The target is UPF0102 protein LEP3755_61460 from Cyanophyceae, or possibly one domain of it.

Target sequence: MDLPNSTSDLGTLGETFVAEWLQSQGAIVLARQWSCRSGELDLVVKTADSTIAFVEVKTRSQGNWDSDGALAITPTKQRKLLIAAQLFLQKHPEFAECPCRFDVALVRYTKKRGNPPTLATSPHLTKNQFSLQNYIDNAFC

The starting design is a 93-residue minibinder: GKEEVKKALEELGKEIKEINEKEKKKHGEPLISSDFFDIFVEFLKKLSDEQQLEVIEAARKLDVERFKELSKKYPEMRNLEQITLYAMKMILQ

The predicted pose of the binder on its target:
Amino acid sequence: MDLPNSTSDLGTLGETFVAEWLQSQGAIVLARQWSCRSGELDLVVKTADSTIAFVEVKTRSQGNWDSDGALAITPTKQRKLLIAAQLFLQKHPEFAECPCRFDVALVRYTKKRGNPPTLATSPHLTKNQFSLQNYIDNAFC
Amino acid sequence: GKEEVKKALEELGKEIKEINEKEKKKHGEPLISSDFFDIFVEFLKKLSDEQQLEVIEAARKLDVERFKELSKKYPEMRNLEQITLYAMKMILQ
């Protein structure tokens, strides 16, 4: 399988990286790229303590990190995430008893020649060096 | 009592309809789904009438801090806390 050469493909690989990281923390992935008429949820997970987390994943290549605007979730995006989360819960009443929250994962991608990360990664991710720069729980509180 | 709760819920529902009409005109869709409001009401019914009135009035006043306090005090509301707080903040913008 060819490596991605666009930001949309890189974003999907970043989401996969975050999903695998969350699973290593005891979460269960409920949905990926969940779409509705009003927007899209990058990841929906159930954490080990039974919280439903709606995770927005921001993936940047090395050297593209320092835009305060790019790190902020705009009011327009926040509105779309709120509407999508409501629709997800509507379609999945089995989660109505679970607390929910909105999280942001900041991911860096590097085509680095250096040492691979010490964290175990799946074999199909060893060519691409993804790292979790920050994970912000309850990002919209 | 029950009659006070019913009246407060009717007023909240009316206010949500007004907000959604404005949001639909401005953004092309409502902010708060009617199904989510129904879920909110179902969680409220797990509380006493007096507790329901406290939560409803915090929501009606868009009192973010009071709603956060009540959600900690009444675990039944914790499930909806973050979405409700987020909606209140979007309305206040």

The site spans a target helix carrying Arg79, Leu82, Gln86 and Leu89, a strand bearing Cys100 and Phe102, and nearby loops. The binder meets it mainly with its fifth helix, its second helix and the loop preceding the second. All structures and binding outcomes here are computed predictions, not laboratory measurements. Each variant is made from, and compared with, the best design so far, called the baseline.

Together, D35E and I83L are predicted to be harmless, though no improvement. Binder residue 35 still touches target Gln90 but loses their hydrogen bond. The binder's Leu83 gives up target Leu89 while keeping Leu82, Cys100 and Phe102, so a similar hydrophobic side chain seems to serve this patch adequately. The starting design remains the baseline.

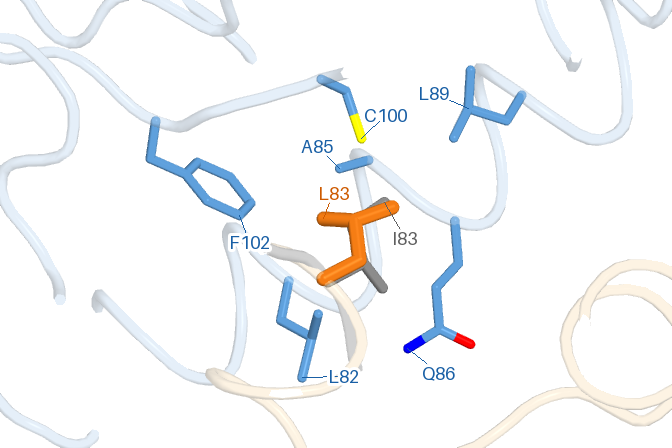
I83L near target Leu82, Leu89, Cys100 and Phe102, with the old side chain gray, the new one orange and target residues blue. Only one of the repeated predictions is pictured each time, with dashes for its possible hydrogen bonds; a bond that most other predictions lack is treated as absent in the text.

With K89L, predicted affinity falls. The binder's Lys89 only grazes target Phe140, and the variant cannot be placed reliably on the target, so contacts offer no explanation.

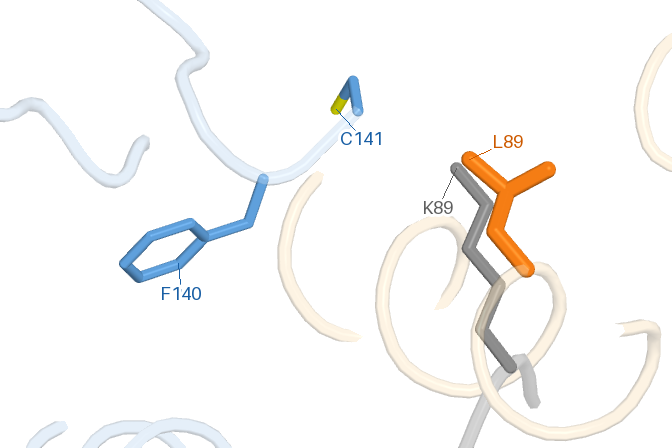
K89L beside target Phe140 and Cys141.

P30K is predicted to be harmful. In the binder's loop, Pro30 brushes target Arg79 and Ile83, whereas lysine brushes only Arg79. Elsewhere, binder Asn79 loses its hydrogen bond to the backbone of target Ala96. A positive charge near arginine may be unfavorable, although such faint contacts settle little.

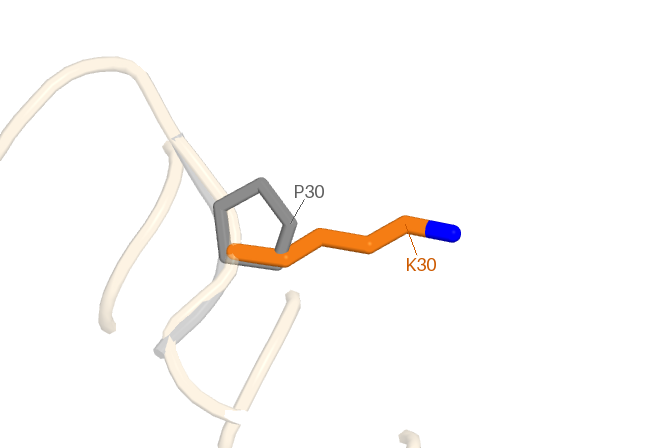
P30K, with the old binder laid onto the new pose and no target residue near enough to draw.

Y86M makes predicted binding much stronger. On the binder's fifth helix, Tyr86 lies against target Gln78, Leu82, Phe102 and Phe140 and hydrogen-bonds to the Gln78 backbone. Methionine keeps those neighbors without the bond. Its slim, flexible side chain probably fits this largely hydrophobic pocket better than a rigid ring does. This variant becomes the baseline.

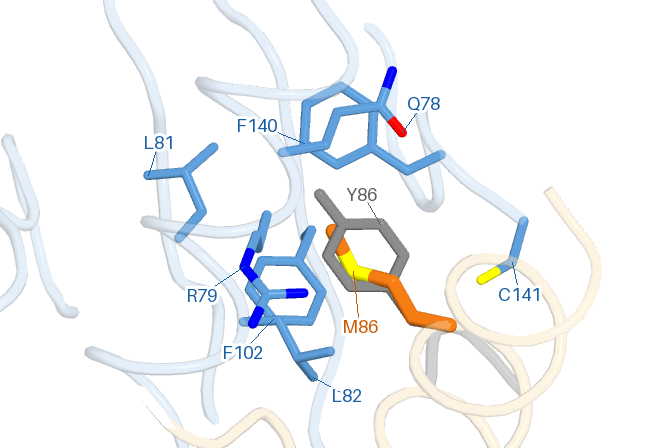
Y86M among target Gln78, Leu82, Phe102 and Phe140.

Pairing E29Y with K46D lowers predicted affinity. In the binder's loop, Tyr29 retains a hydrogen bond to target Ser38 and lies against Arg79, Lys80 and Ile83, but the backbone bond to Arg79 goes. On the second helix, Asp46 loses lysine's salt bridge to target Glu97. The binder also shifts, gaining contacts with target Arg37, Pro75 and Thr76 and shedding others at Gln86 and Gln90. Neither substitution can be blamed alone.

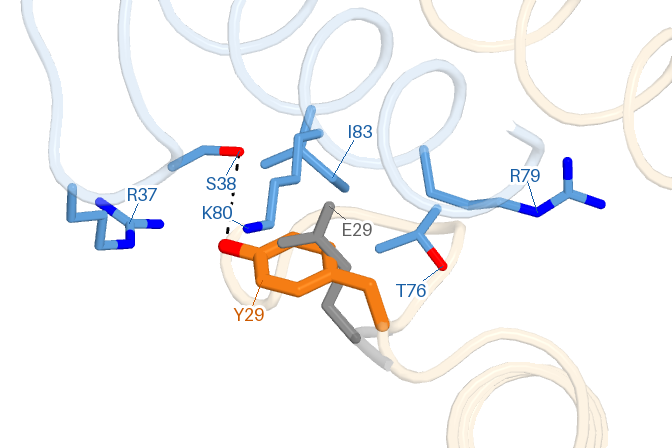
E29Y near target Ser38, Arg79, Lys80 and Ile83, with the old binder laid onto the new pose.

I83T with M86Q is predicted to be very harmful. Binder Thr83 loses target Leu89 and Cys100, and binder Gln86 loses target Gln78 and Phe102, despite a new hydrogen bond to the Phe140 backbone. Both substitutions bring polar groups onto a greasy surface, where shedding their water likely costs more than it returns.

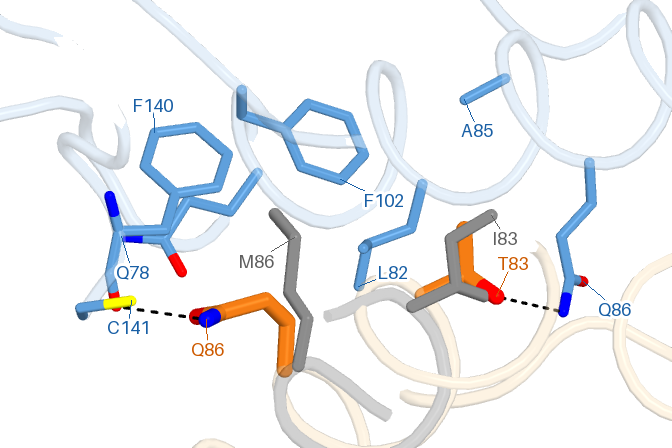
I83T and M86Q with target Gln78, Leu82, Phe102 and Phe140.

Predicted binding with L31Y and Q82L is much weaker. In the binder's loop, Leu31 rests on target Arg79 and Leu82; tyrosine adds a hydrogen bond to Arg79 but leaves Leu82. On the fifth helix, the new leucine adds target Phe102 to glutamine's contacts with Cys100, Arg101 and Cys141. Lost loop packing is a plausible cause, though the pairing leaves this open.

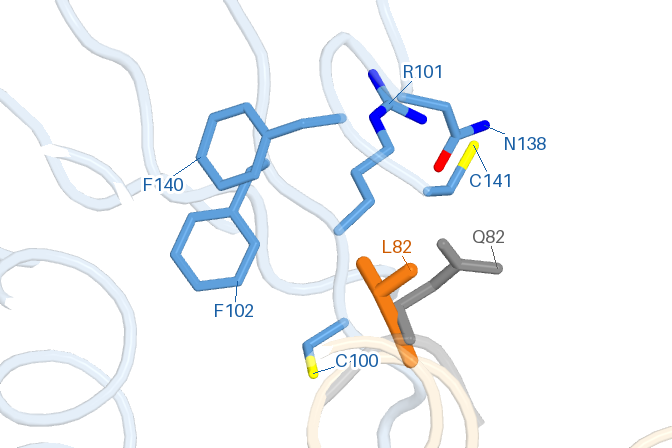
Q82L beside target Cys100, Arg101, Phe102 and Cys141.

When L31A accompanies L85F, predicted affinity falls sharply. Binder Ala31 keeps the backbone hydrogen bond to target Gln86 but appears too short to reach Arg79 and Leu82. On the fifth helix, Leu85 skims target Cys141, while phenylalanine finds no lasting partner. Either change could contribute.

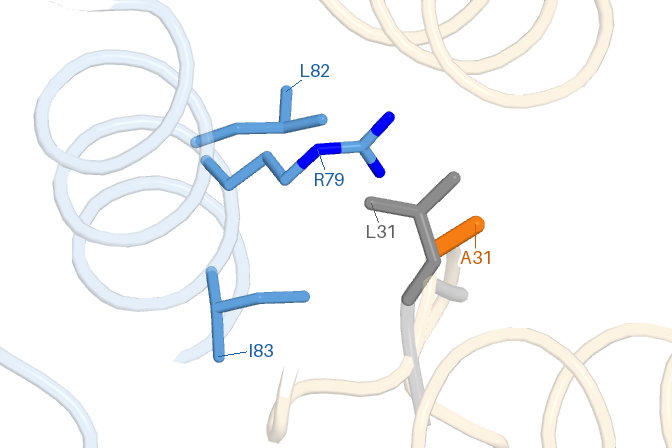
L31A with target Arg79, Leu82 and Ile83.

F43Y weakens predicted binding. Phe43, on the binder's second helix, sits against target Ala96 and Glu97, and tyrosine trades that packing for a hydrogen bond to the Ala96 backbone. A hydroxyl already bonds well to water, so the trade may bring too little in return.

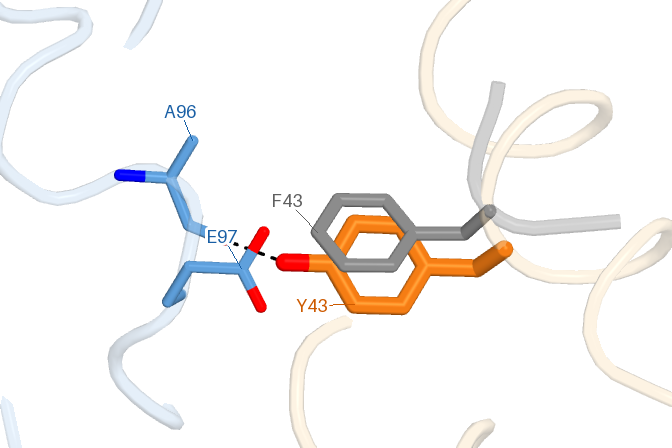
F43Y next to target Ala96 and Glu97.

P30M leaves predicted affinity about level and is not carried forward. Like proline, methionine only brushes target Arg79 and Ile83. The binder's loop apparently does not need proline's rigidity, which makes charge a likelier explanation for P30K.

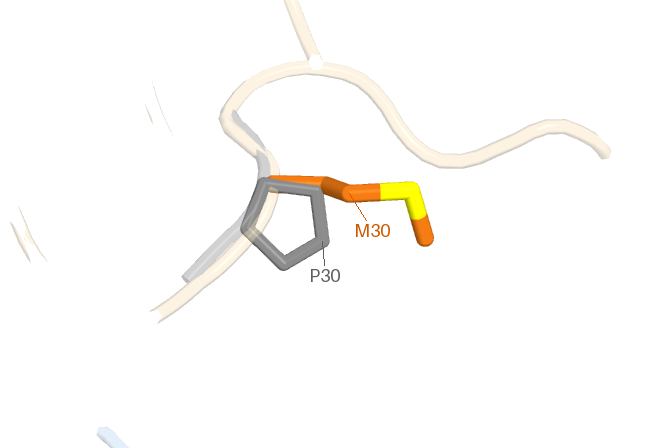
P30M, with no target residue close enough to show.

The combination of L31F and F36V is predicted to do considerable harm. Binder Phe31 still touches target Arg79 but loses both Leu82 and the backbone hydrogen bond to Gln86. Binder Val36, on the second helix, keeps phenylalanine's contact with target Gln86, so suspicion falls on position 31, without proof.

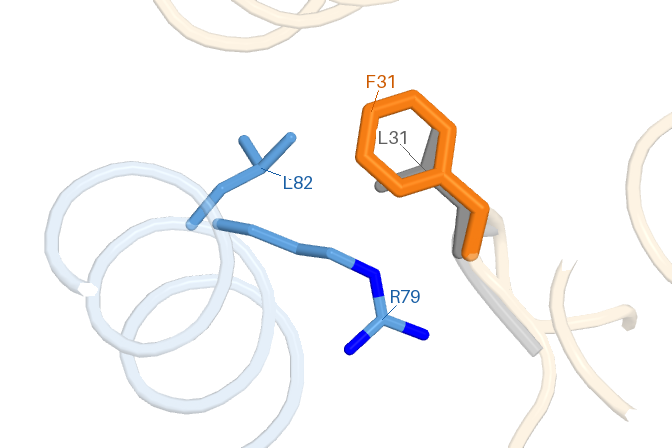
L31F beside target Arg79 and Leu82.

With D35N and I83N, predicted binding is far weaker. In the baseline, binder Asp35 hydrogen-bonds to target Gln90, and binder Ile83 covers the hydrophobic patch around target Phe102. The variant has no dependable pose to inspect, but the result echoes the earlier pair that made position 83 polar.

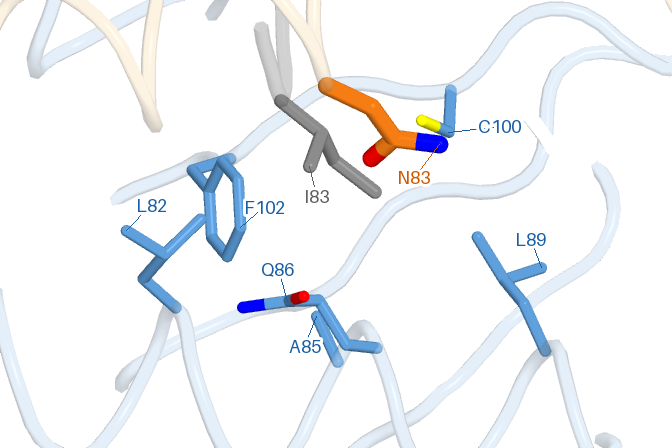
I83N, laid onto the earlier design's pose, among target Leu82, Leu89, Cys100 and Phe102.

L31W by itself brings a steep fall in predicted affinity. Tryptophan preserves the backbone hydrogen bond to target Gln86 but loses leucine's packing against Arg79 and Leu82. This isolates binder position 31. Every replacement tried, smaller or larger, loses target Leu82, suggesting that leucine's shape matters.

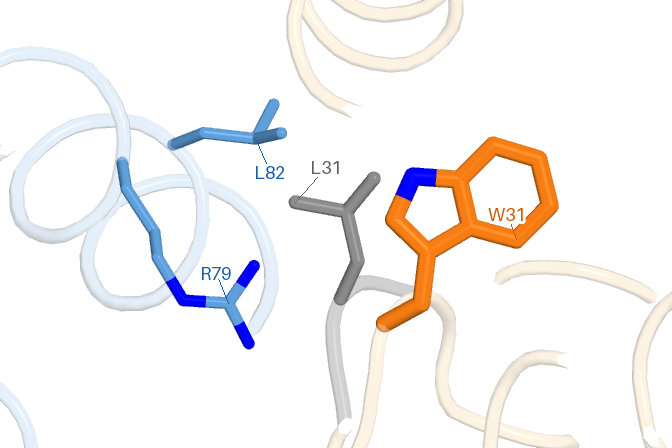
L31W beside target Arg79 and Leu82.

A87V is predicted to be harmful. Ala87, on the binder's fifth helix, scarcely reaches target Leu82. Valine presses against that residue, but binder Leu31 loses its own contact with it. Because valine branches close to the backbone, it may crowd this junction, and it also suits a helix less well.

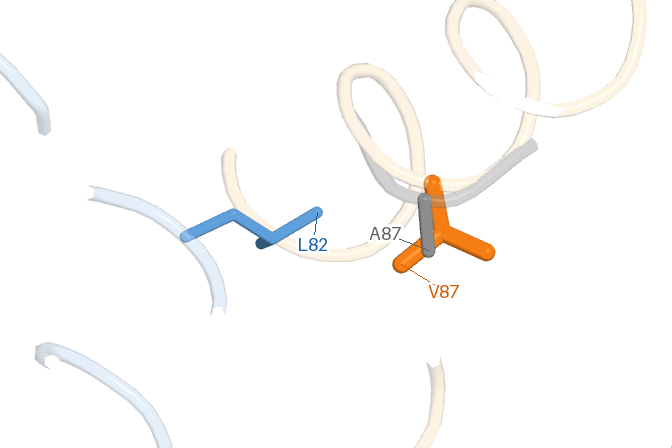
A87V next to target Leu82.

Q82A and I83M together raise predicted affinity. Binder Met83 keeps isoleucine's partners and adds target Ala85 and Gln86, while binder Ala82 exchanges target Cys100, Arg101 and Cys141 for Phe102. The longer methionine may fill the patch more completely, with alanine making room, but their effects cannot be separated. Both join the baseline.

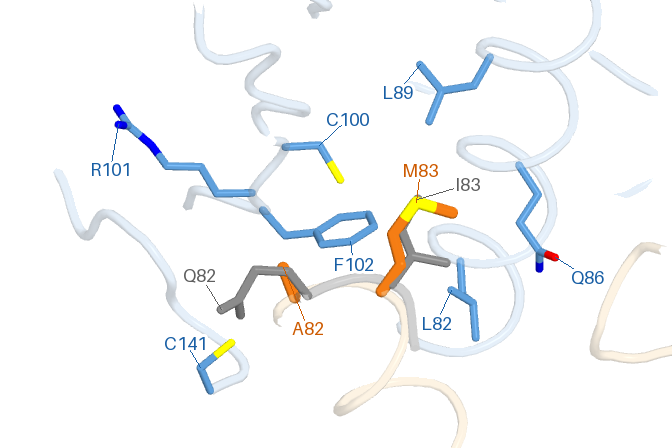
I83M and Q82A with target Leu82, Gln86, Leu89, Cys100, Arg101 and Phe102.

E42K with A87M is predicted to be helpful. On the binder's second helix, Glu42 has no stable partner, whereas Lys42 forms a salt bridge with target Glu97, replacing the one from binder Lys46. Binder Met87 reaches target Leu82 and Gln86 without displacing binder Leu31, perhaps because it lacks valine's branch. Either substitution may supply the gain, and both are kept.

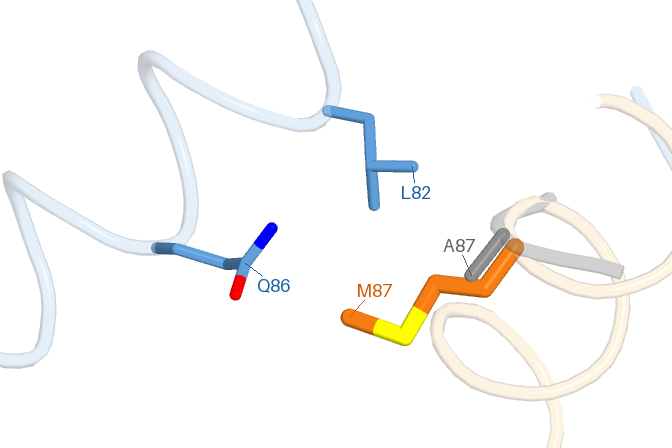
A87M beside target Leu82 and Gln86.

After E29Q, predicted binding is essentially unchanged, and the baseline stands. Binder Gln29 keeps the hydrogen bond to target Ser38 and the contact with Ile83, but loses the Arg37 salt bridge and the backbone bond to Arg79. The negative charge therefore seems dispensable.

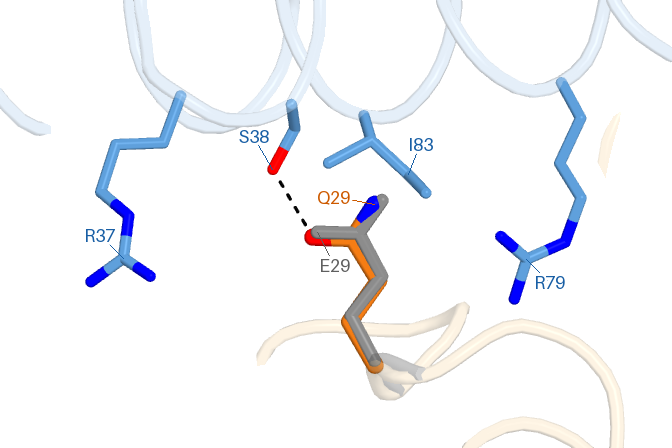
E29Q among target Arg37, Ser38, Arg79 and Ile83.

The best design overall carries E42K, Q82A, I83M, Y86M and A87M. Its interface is confidently modelled, and its predicted binding is much stronger than the starting design's.

Final sequence: GKEEVKKALEELGKEIKEINEKEKKKHGEPLISSDFFDIFVKFLKKLSDEQQLEVIEAARKLDVERFKELSKKYPEMRNLEAMTLMMMKMILQ

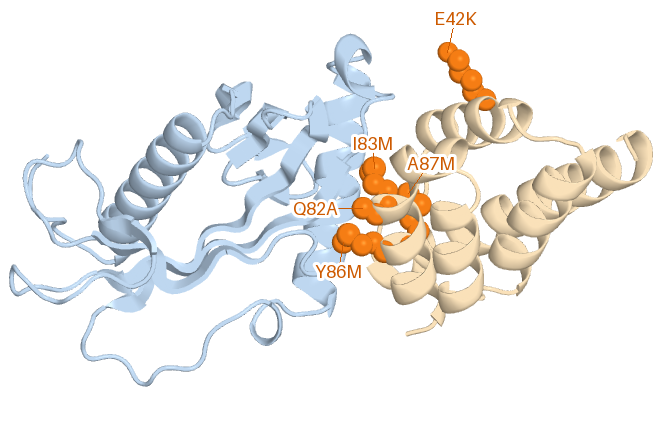
The whole final complex, with the target pale blue, the binder pale orange and side chains that differ from the start as orange spheres.

The predictions favor a binder that covers the hydrophobic surface around target Leu82 and Phe102 with flexible, nonpolar side chains. Methionine at binder position 86 has the clearest support. Methionines at 83 and 87 are favored within pairs, alongside Ala82 and Lys42 respectively. Around this core, the preferred binder keeps Leu31 against target Arg79 and Leu82, retains Phe43, and offers a lysine to target Glu97. Its edges are more forgiving, accepting glutamine at 29 or methionine at 30.

The predictions argue against tryptophan at binder position 31, lysine at 30, tyrosine at 43, valine at 87 and, for unclear reasons, leucine at 89. Paired substitutions also caution against other replacements for Leu31 and against polar side chains at 83 and 86. Across this site, they favor keeping well-fitted nonpolar packing over trading it for a new hydrogen bond.